Researcher: The target is a polymerase nucleotidyl transferase domain-containing protein from the Bacteroidota/Chlorobiota group.

Target sequence: MRKNNKNNVKFVTKDEAIKNEIKQLISKIEPGSEVYLFGSRARGTNKRNSDWDLLILLDGKVDWPRKERLNNELYEIELNKGIIFNTIIRNKDFWQKDKLIRQTPFHINVQQERVAL

Starting minibinder sequence: HKKKYSEKEFEEDIDFLAEYAKQLDKFLKDPGEIDKFTKRVEEILKKYGDDEELKQFLRYFLKLLKELKEAKNSPLKKKILARRIKNAFYDFFL

Modelled complex:
Amino acid sequence: MRKNNKNNVKFVTKDEAIKNEIKQLISKIEPGSEVYLFGSRARGTNKRNSDWDLLILLDGKVDWPRKERLNNELYEIELNKGIIFNTIIRNKDFWQKDKLIRQTPFHINVQQERVAL
Amino acid sequence: HKKKYSEKEFEEDIDFLAEYAKQLDKFLKDPGEIDKFTKRVEEILKKYGDDEELKQFLRYFLKLLKELKEAKNSPLKKKILARRIKNAFYDFFL
């Protein structure tokens, strides 16, 4: 069985196509961003209609207008594909270094399961 | 520097937002409940308008509620917007 053959681009799964679309959109809007999938889809325990849990890490100040801009662009993918994103959007250094957030169960679970897009 | 509210009053307002956001999917059939939620968010926005970060969040939250109300003929848009409202709250207070 041949894998990654360019003549067989039609064999890209629906999920892989969605991941590619997310990565392309976010990297265009926020160059230098890191985007991770977490939750059931990252663990492989998801159902077909499970939400897409995204961690998006950005350089610099992450205020609500900046989060709003990203979420508005992702909304178009949600409508087009009939899917739902749950986003956590944070500063890279804060997410990686803040002692309080690192002790939370949420942060621990995300760090254990995340998959880079 | 002068606050118009106590810490207890603030916690009660935030708890209201959290509880209502959790139940929003259940209220999609009841436009009167969406209107009640919207009015209460508008009141909270006015109360805490001196806190710029909270004001930015509440304005976004209110914008999503208005879009939800306007999506009356699209069950998909309603579902997505309700989840985005819940997610915005979770992201802000994480």

Modeller: Every structure and binding outcome here comes from computation rather than experiment.

Researcher: Does Ile80→Met + Arg84→Ser in the binder reduce binding to the target?

Modeller: Yes, predicted binding falls sharply. Binder Ile80 lies against target Tyr75, Glu78 and Leu79, while binder Arg84 touches Tyr75 and hydrogen-bonds to the backbone of target Asn71. After the edits the binder shifts: methionine meets target Asn72 and Tyr75, and the short serine only grazes Asn72. Either edit could be responsible. The starting sequence remains the working design.

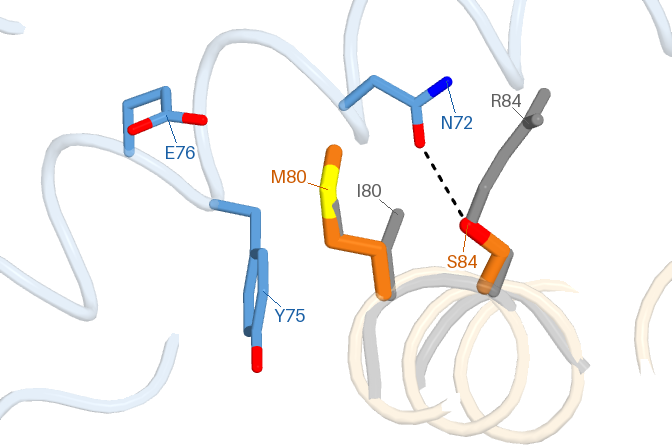
Ile80→Met + Arg84→Ser, with the old binder laid onto the new pose, old side chains gray, new ones orange, and target Asn72, Tyr75 and Glu76 blue. Only one of the repeated predictions is pictured each time, with dashes for its possible hydrogen bonds; the text goes by what most predictions agree on, which may be fewer bonds.

Researcher: Describe the binding consequence of Tyr60→Arg + Lys77→Leu.

Modeller: A large predicted decline. Binder Tyr60 normally covers target Trp64 and Glu68, and binder Lys77 rests on target Leu79. The variant cannot be placed reliably, so there are no new contacts to explain the loss.

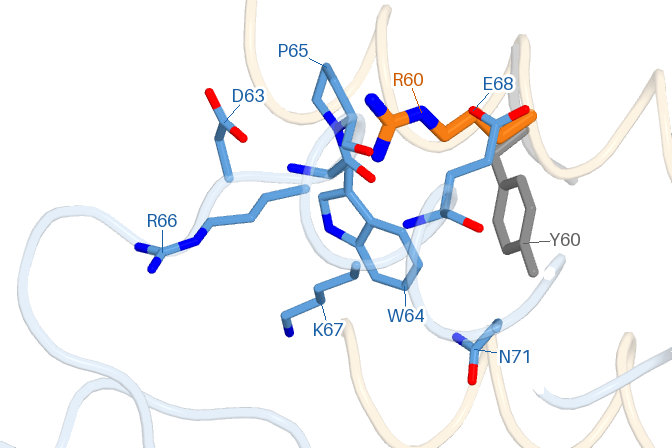
Tyr60→Arg, laid onto the earlier design's pose, near target Trp64, Glu68 and Asn71.

Researcher: Tell me whether Lys77→Asn affects binding.

Modeller: It seems to: predicted binding weakens. Asparagine still touches target Leu79 and adds a hydrogen bond to target Tyr75. However, binder Gln56 leaves target Pro65, binder Tyr90 leaves target Phe106, and binder Arg84 loses its bond to the target backbone. Those losses may outweigh the local gain.

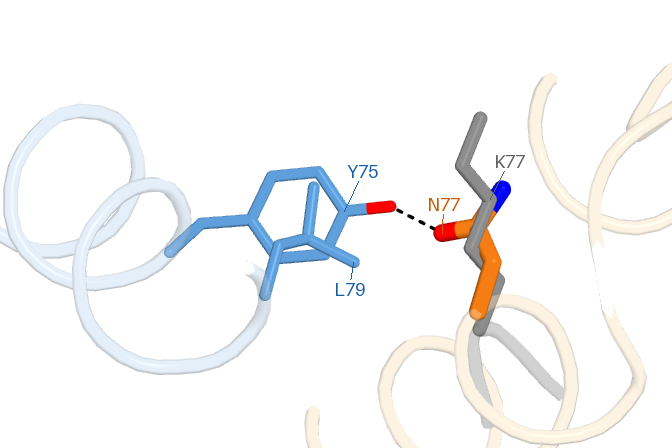
Lys77→Asn beside target Tyr75 and Leu79.

Researcher: Does Arg84→His loosen the binder's hold?

Modeller: No, the modelled hold is about the same. Histidine stays against target Asn71 and Tyr75, hydrogen-bonding to target Glu78 instead of Asn71. Nearby, binder Asn87 trades its bonds to target Thr87 for the backbone of Phe85. The exchanges apparently balance, and the working design keeps arginine.

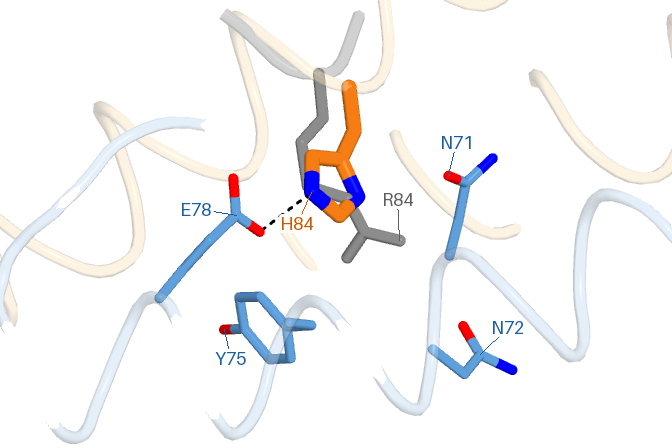
Arg84→His among target Asn71, Tyr75 and Glu78.

Researcher: Does Phe57→Tyr + Tyr60→Trp reduce binding?

Modeller: Yes, greatly, according to the prediction. Both original rings, on the binder's third helix, lean on target Trp64. The new tryptophan keeps that contact and hydrogen-bonds to target Glu68, but the new tyrosine hardly reaches Trp64, and binder Ile80 and Arg84 lose contacts. The larger rings may seat the binder poorly, though their effects cannot be separated.

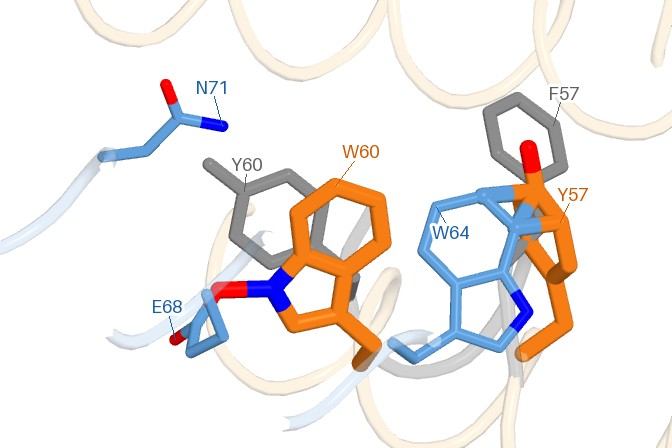
Phe57→Tyr + Tyr60→Trp with target Trp64, Glu68 and Asn71.

Researcher: Sum up the consequence of Glu53→Leu + Arg84→Tyr.

Modeller: A steep decline in computed binding. Binder position 53 only brushes the target before and after. Tyrosine at 84 makes much the same contacts as the tolerated histidine, so these don't explain the drop. Elsewhere, packing against target Pro65, Leu79 and Asn86 is reduced.

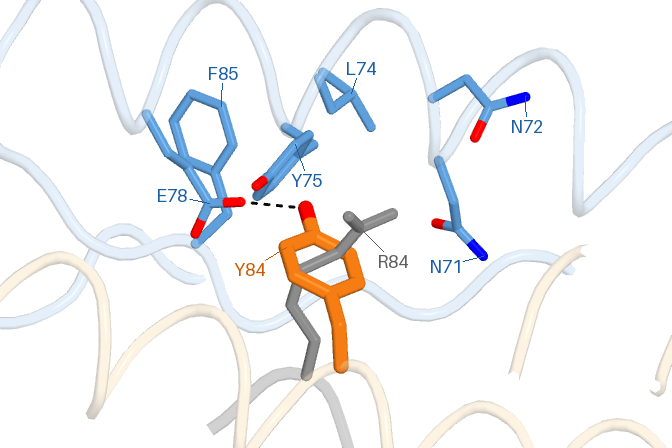
Arg84→Tyr near target Asn71, Tyr75 and Glu78.

Researcher: Tell me whether Phe92→Tyr affects how the binder binds.

Modeller: It doesn't appear to in the prediction. Either ring sits against target Trp64, and the added hydroxyl picks up no target partner. The edit is not kept.

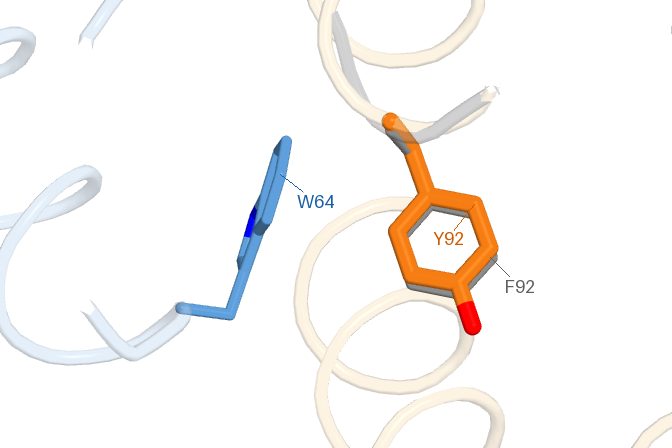
Phe92→Tyr beside target Trp64.

Researcher: Does Lys63→Arg reduce how well the binder holds on?

Modeller: No, the predicted hold is essentially unaffected. Both side chains form a salt bridge with target Glu68, so either positive group seems to serve. The working design retains lysine.

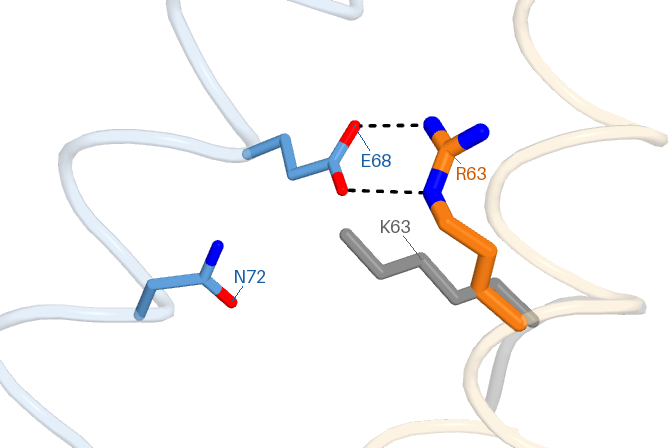
Lys63→Arg with target Glu68 and Asn72.

Researcher: Does Arg84→Gln + Asp91→Gly reduce binding?

Modeller: Yes, it is predicted to reduce it severely, and no dependable pose emerges. Binder Asp91 forms salt bridges with target Lys67 and Arg90 and touches target Ile88. Glycine has no side chain to do this and tends to destabilize helices. That is a plausible cause, but losing binder Arg84 may contribute.

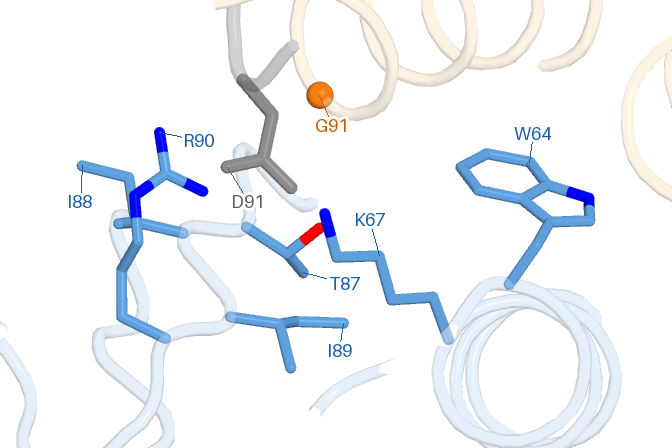
Asp91→Gly near target Lys67, Ile88 and Arg90.

Researcher: Briefly, what is the consequence of Tyr60→Gln + Leu94→Phe?

Modeller: A large decline in modelled binding. Glutamine still touches target Trp64 and hydrogen-bonds to target Glu68 and Asn72, but binder Lys63 loses its salt bridge. At the binder's tail, Leu94 nestles against target Ile88, Arg90 and Phe106, whereas phenylalanine finds no lasting contact. The damage could come from either site.

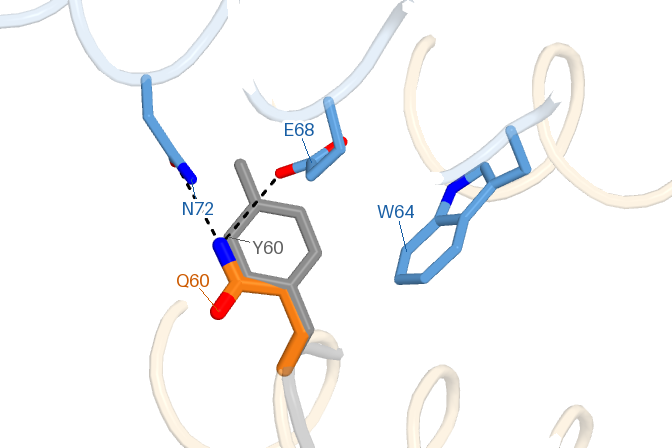
Tyr60→Gln, with the old binder laid onto the new pose, near target Trp64, Glu68 and Asn72.

Researcher: Tell me whether Glu33→Ala + Arg84→His affects binding.

Modeller: It doesn't appear to: computed binding stays level. Position 33, on the binder's second helix, has no stable target contact in either form. Histidine again touches target Asn71 and Tyr75 and bonds to Glu78. The working design is still the starting sequence.

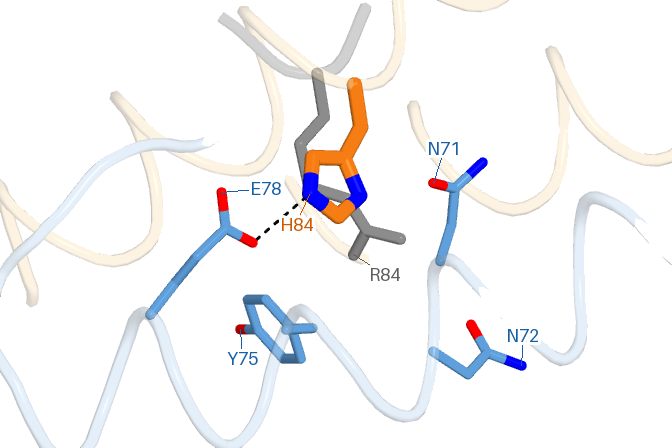
Arg84→His beside target Asn71, Asn72, Tyr75 and Glu78.

Researcher: Does Asp91→Glu weaken the hold on the target?

Modeller: No, the predicted hold becomes firmer, and this variant becomes the working design. Glutamate keeps the salt bridge to target Lys67 and the backbone hydrogen bond with target Arg90. It gives up the Arg90 salt bridge but bonds to the backbone of target Ile89, while binder Tyr60 gains a hydrogen bond to target Asn71. The extra methylene may help the acid engage the target's helix and strand together.

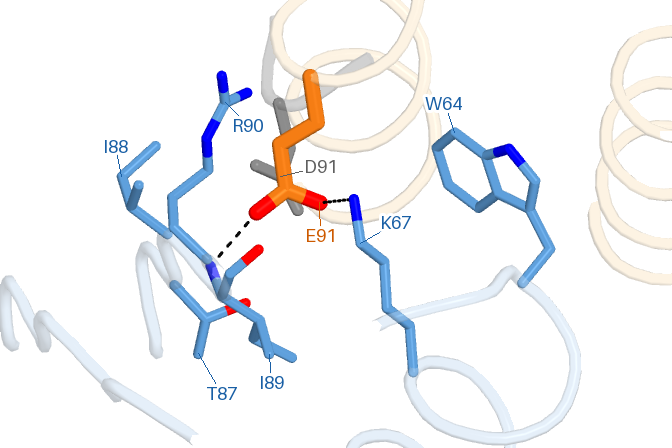
Asp91→Glu among target Lys67, Ile88, Ile89 and Arg90.

Researcher: On that design, does Gln56→Glu + Arg59→Gln reduce binding?

Modeller: No, predicted binding holds. Glutamate preserves the packing against target Trp64 and Pro65, although it brings a negative charge close to target Asp63. Binder position 59 stays out of steady contact. Neither edit is carried forward.

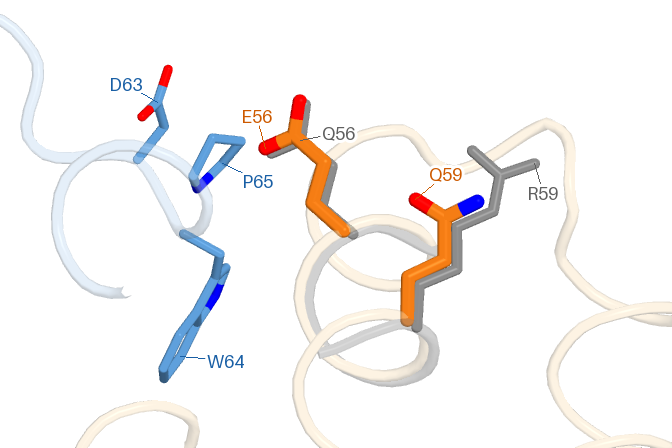
Gln56→Glu + Arg59→Gln with target Asp63, Trp64 and Pro65.

Researcher: Describe the consequence of Gln56→Tyr + Glu91→Trp in brief.

Modeller: A large predicted decline. Tyrosine keeps the contacts with target Trp64 and Pro65. Tryptophan lies against target Ile88 and Phe106, but forfeits the salt bridge to target Lys67 and the hydrogen bonds to the strand. Losing those polar links is the likelier cause, though neither edit appears alone.

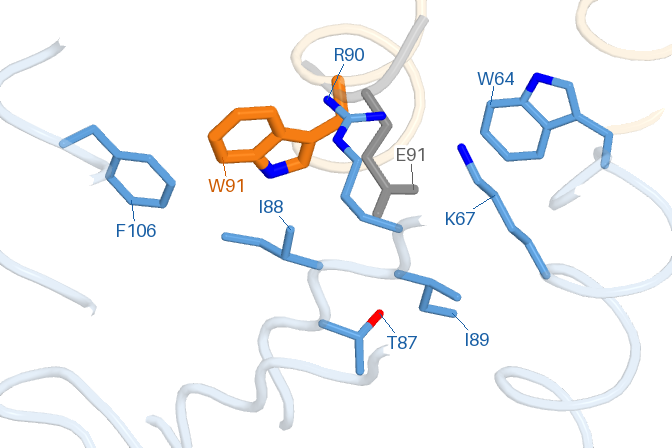
Glu91→Trp near target Lys67, Ile88, Arg90 and Phe106.

Researcher: Tell me whether Glu53→Arg + Tyr90→Trp affects binding.

Modeller: Not appreciably, in the model. Binder position 53 merely skims target Trp64 with either charge. Tryptophan covers target Ile88 and Phe106 as tyrosine does, suggesting that this hydrophobic patch accepts either aromatic. The working design is unchanged.

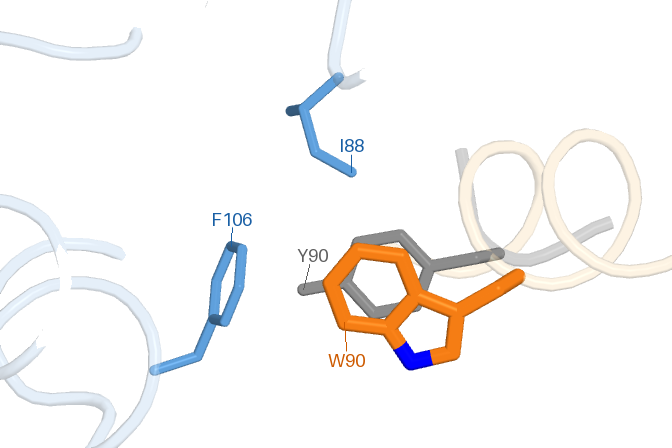
Tyr90→Trp beside target Ile88 and Phe106.

Researcher: Does Ile80→Val reduce the binder's hold?

Modeller: No, the expected hold is much the same. Valine is smaller but similarly branched, and still meets target Tyr75 and Glu78. Isoleucine's extra carbon seems dispensable, though the working design keeps it.

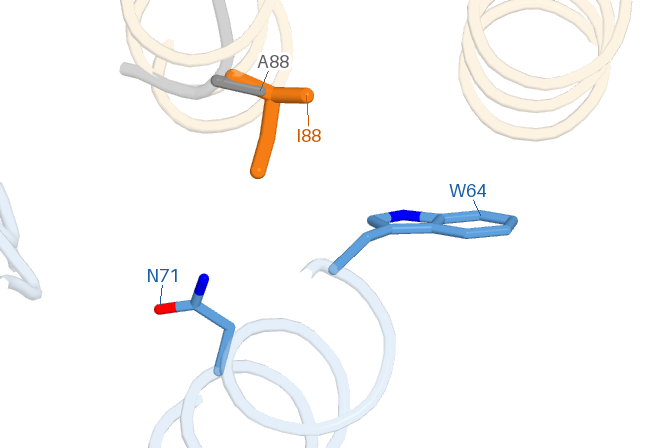
Ile80→Val near target Tyr75, Glu78 and Leu79.

Researcher: Does Phe57→Lys + Ala88→Ile reduce binding?

Modeller: Yes, predicted binding drops a long way. Binder Phe57 and Ala88 both press against target Trp64, and neither replacement keeps a steady target contact. Hydrogen bonds to target Asn71 and Arg90 also disappear. Lysine removes an aromatic surface and isoleucine may be too bulky, so either could upset the fit.

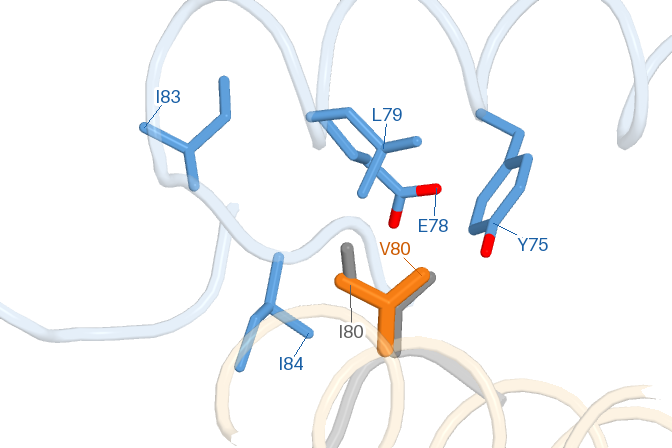
Ala88→Ile with target Trp64 and Asn71.

Researcher: Sum up the consequence of Glu67→Arg + Phe92→Gln.

Modeller: A predicted improvement, and both edits join the working design. Binder Glu67 has no steady partner, whereas arginine hydrogen-bonds to target Asn72, and its charge may better suit the area around target Glu68. Glutamine at 92 stays against target Trp64 and adds a hydrogen bond to it. Binder Arg84 also leaves target Tyr75 and bonds to the backbone of target Phe85. Neither edit can be credited alone.

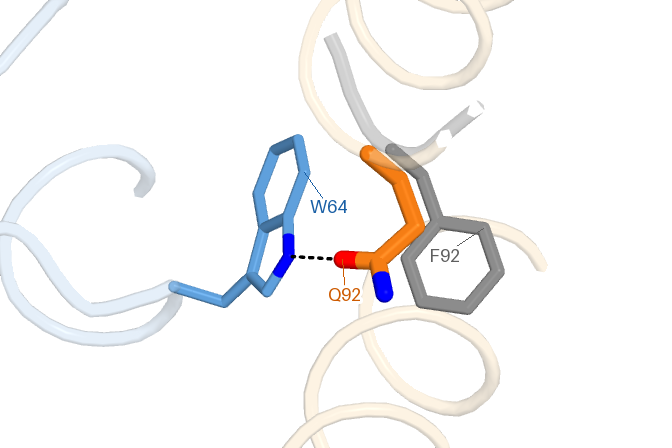
Phe92→Gln beside target Trp64.

Researcher: Tell me whether Arg83→Asn affects binding.

Modeller: It doesn't appear to in the prediction. Asparagine loses the salt bridge to target Asp51 but still touches target Ile84, and hydrogen-bonds to target Asn86 and the Phe85 backbone. Those bonds may offset the losses here and elsewhere. The edit is not kept.

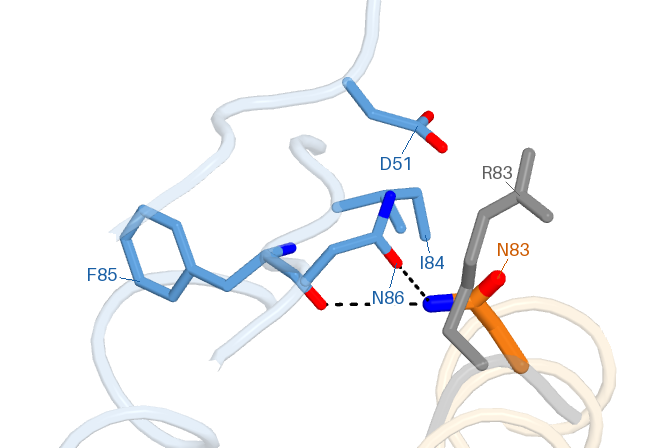
Arg83→Asn among target Asp51, Ile84, Phe85 and Asn86.

Researcher: Which design comes out best overall?

Modeller: The one carrying Glu67→Arg + Asp91→Glu + Phe92→Gln. It is predicted to bind far better than the start, with a confidently modelled interface.

Final sequence: HKKKYSEKEFEEDIDFLAEYAKQLDKFLKDPGEIDKFTKRVEEILKKYGDDEELKQFLRYFLKLLKRLKEAKNSPLKKKILARRIKNAFYEQFL

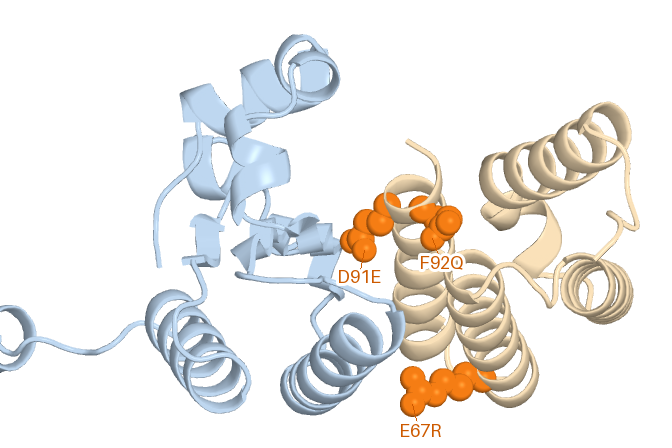
The final complex, with the target pale blue, the binder pale orange and the side chains that differ from the start as orange spheres.

Researcher: What does this target want from a binder?

Modeller: The predictions favor close packing around target Trp64, supplied by the binder's third and fourth helices: aromatic Phe57 and Tyr60, small Ala88, and a residue at 92 that can be aromatic or glutamine. They favor an acid at binder position 91, with glutamate ahead of aspartate, pairing with target Lys67 and bonding to the neighboring strand. Binder position 63 suits lysine or arginine opposite target Glu68, and binder Arg67 and Gln92, which add hydrogen bonds, are favored as a pair.

Along the fourth helix, binder position 80 suits isoleucine or valine against target Tyr75, and position 90 suits tyrosine or tryptophan over target Ile88 and Phe106. Polar binder residues fill the stretch between: arginine or asparagine at 83, arginine or histidine at 84, and Asn87 bonding to the target strand.

The predictions disfavor asparagine in place of binder Lys77. They also disfavor variants that remove the acid at 91, replace binder Phe57, Tyr60 or Ala88, or put serine, glutamine or tyrosine at 84, although those warnings all rest on paired edits. A new hydrogen bond is not enough by itself: several variants gain one while shedding contacts elsewhere, and their predicted binding falls.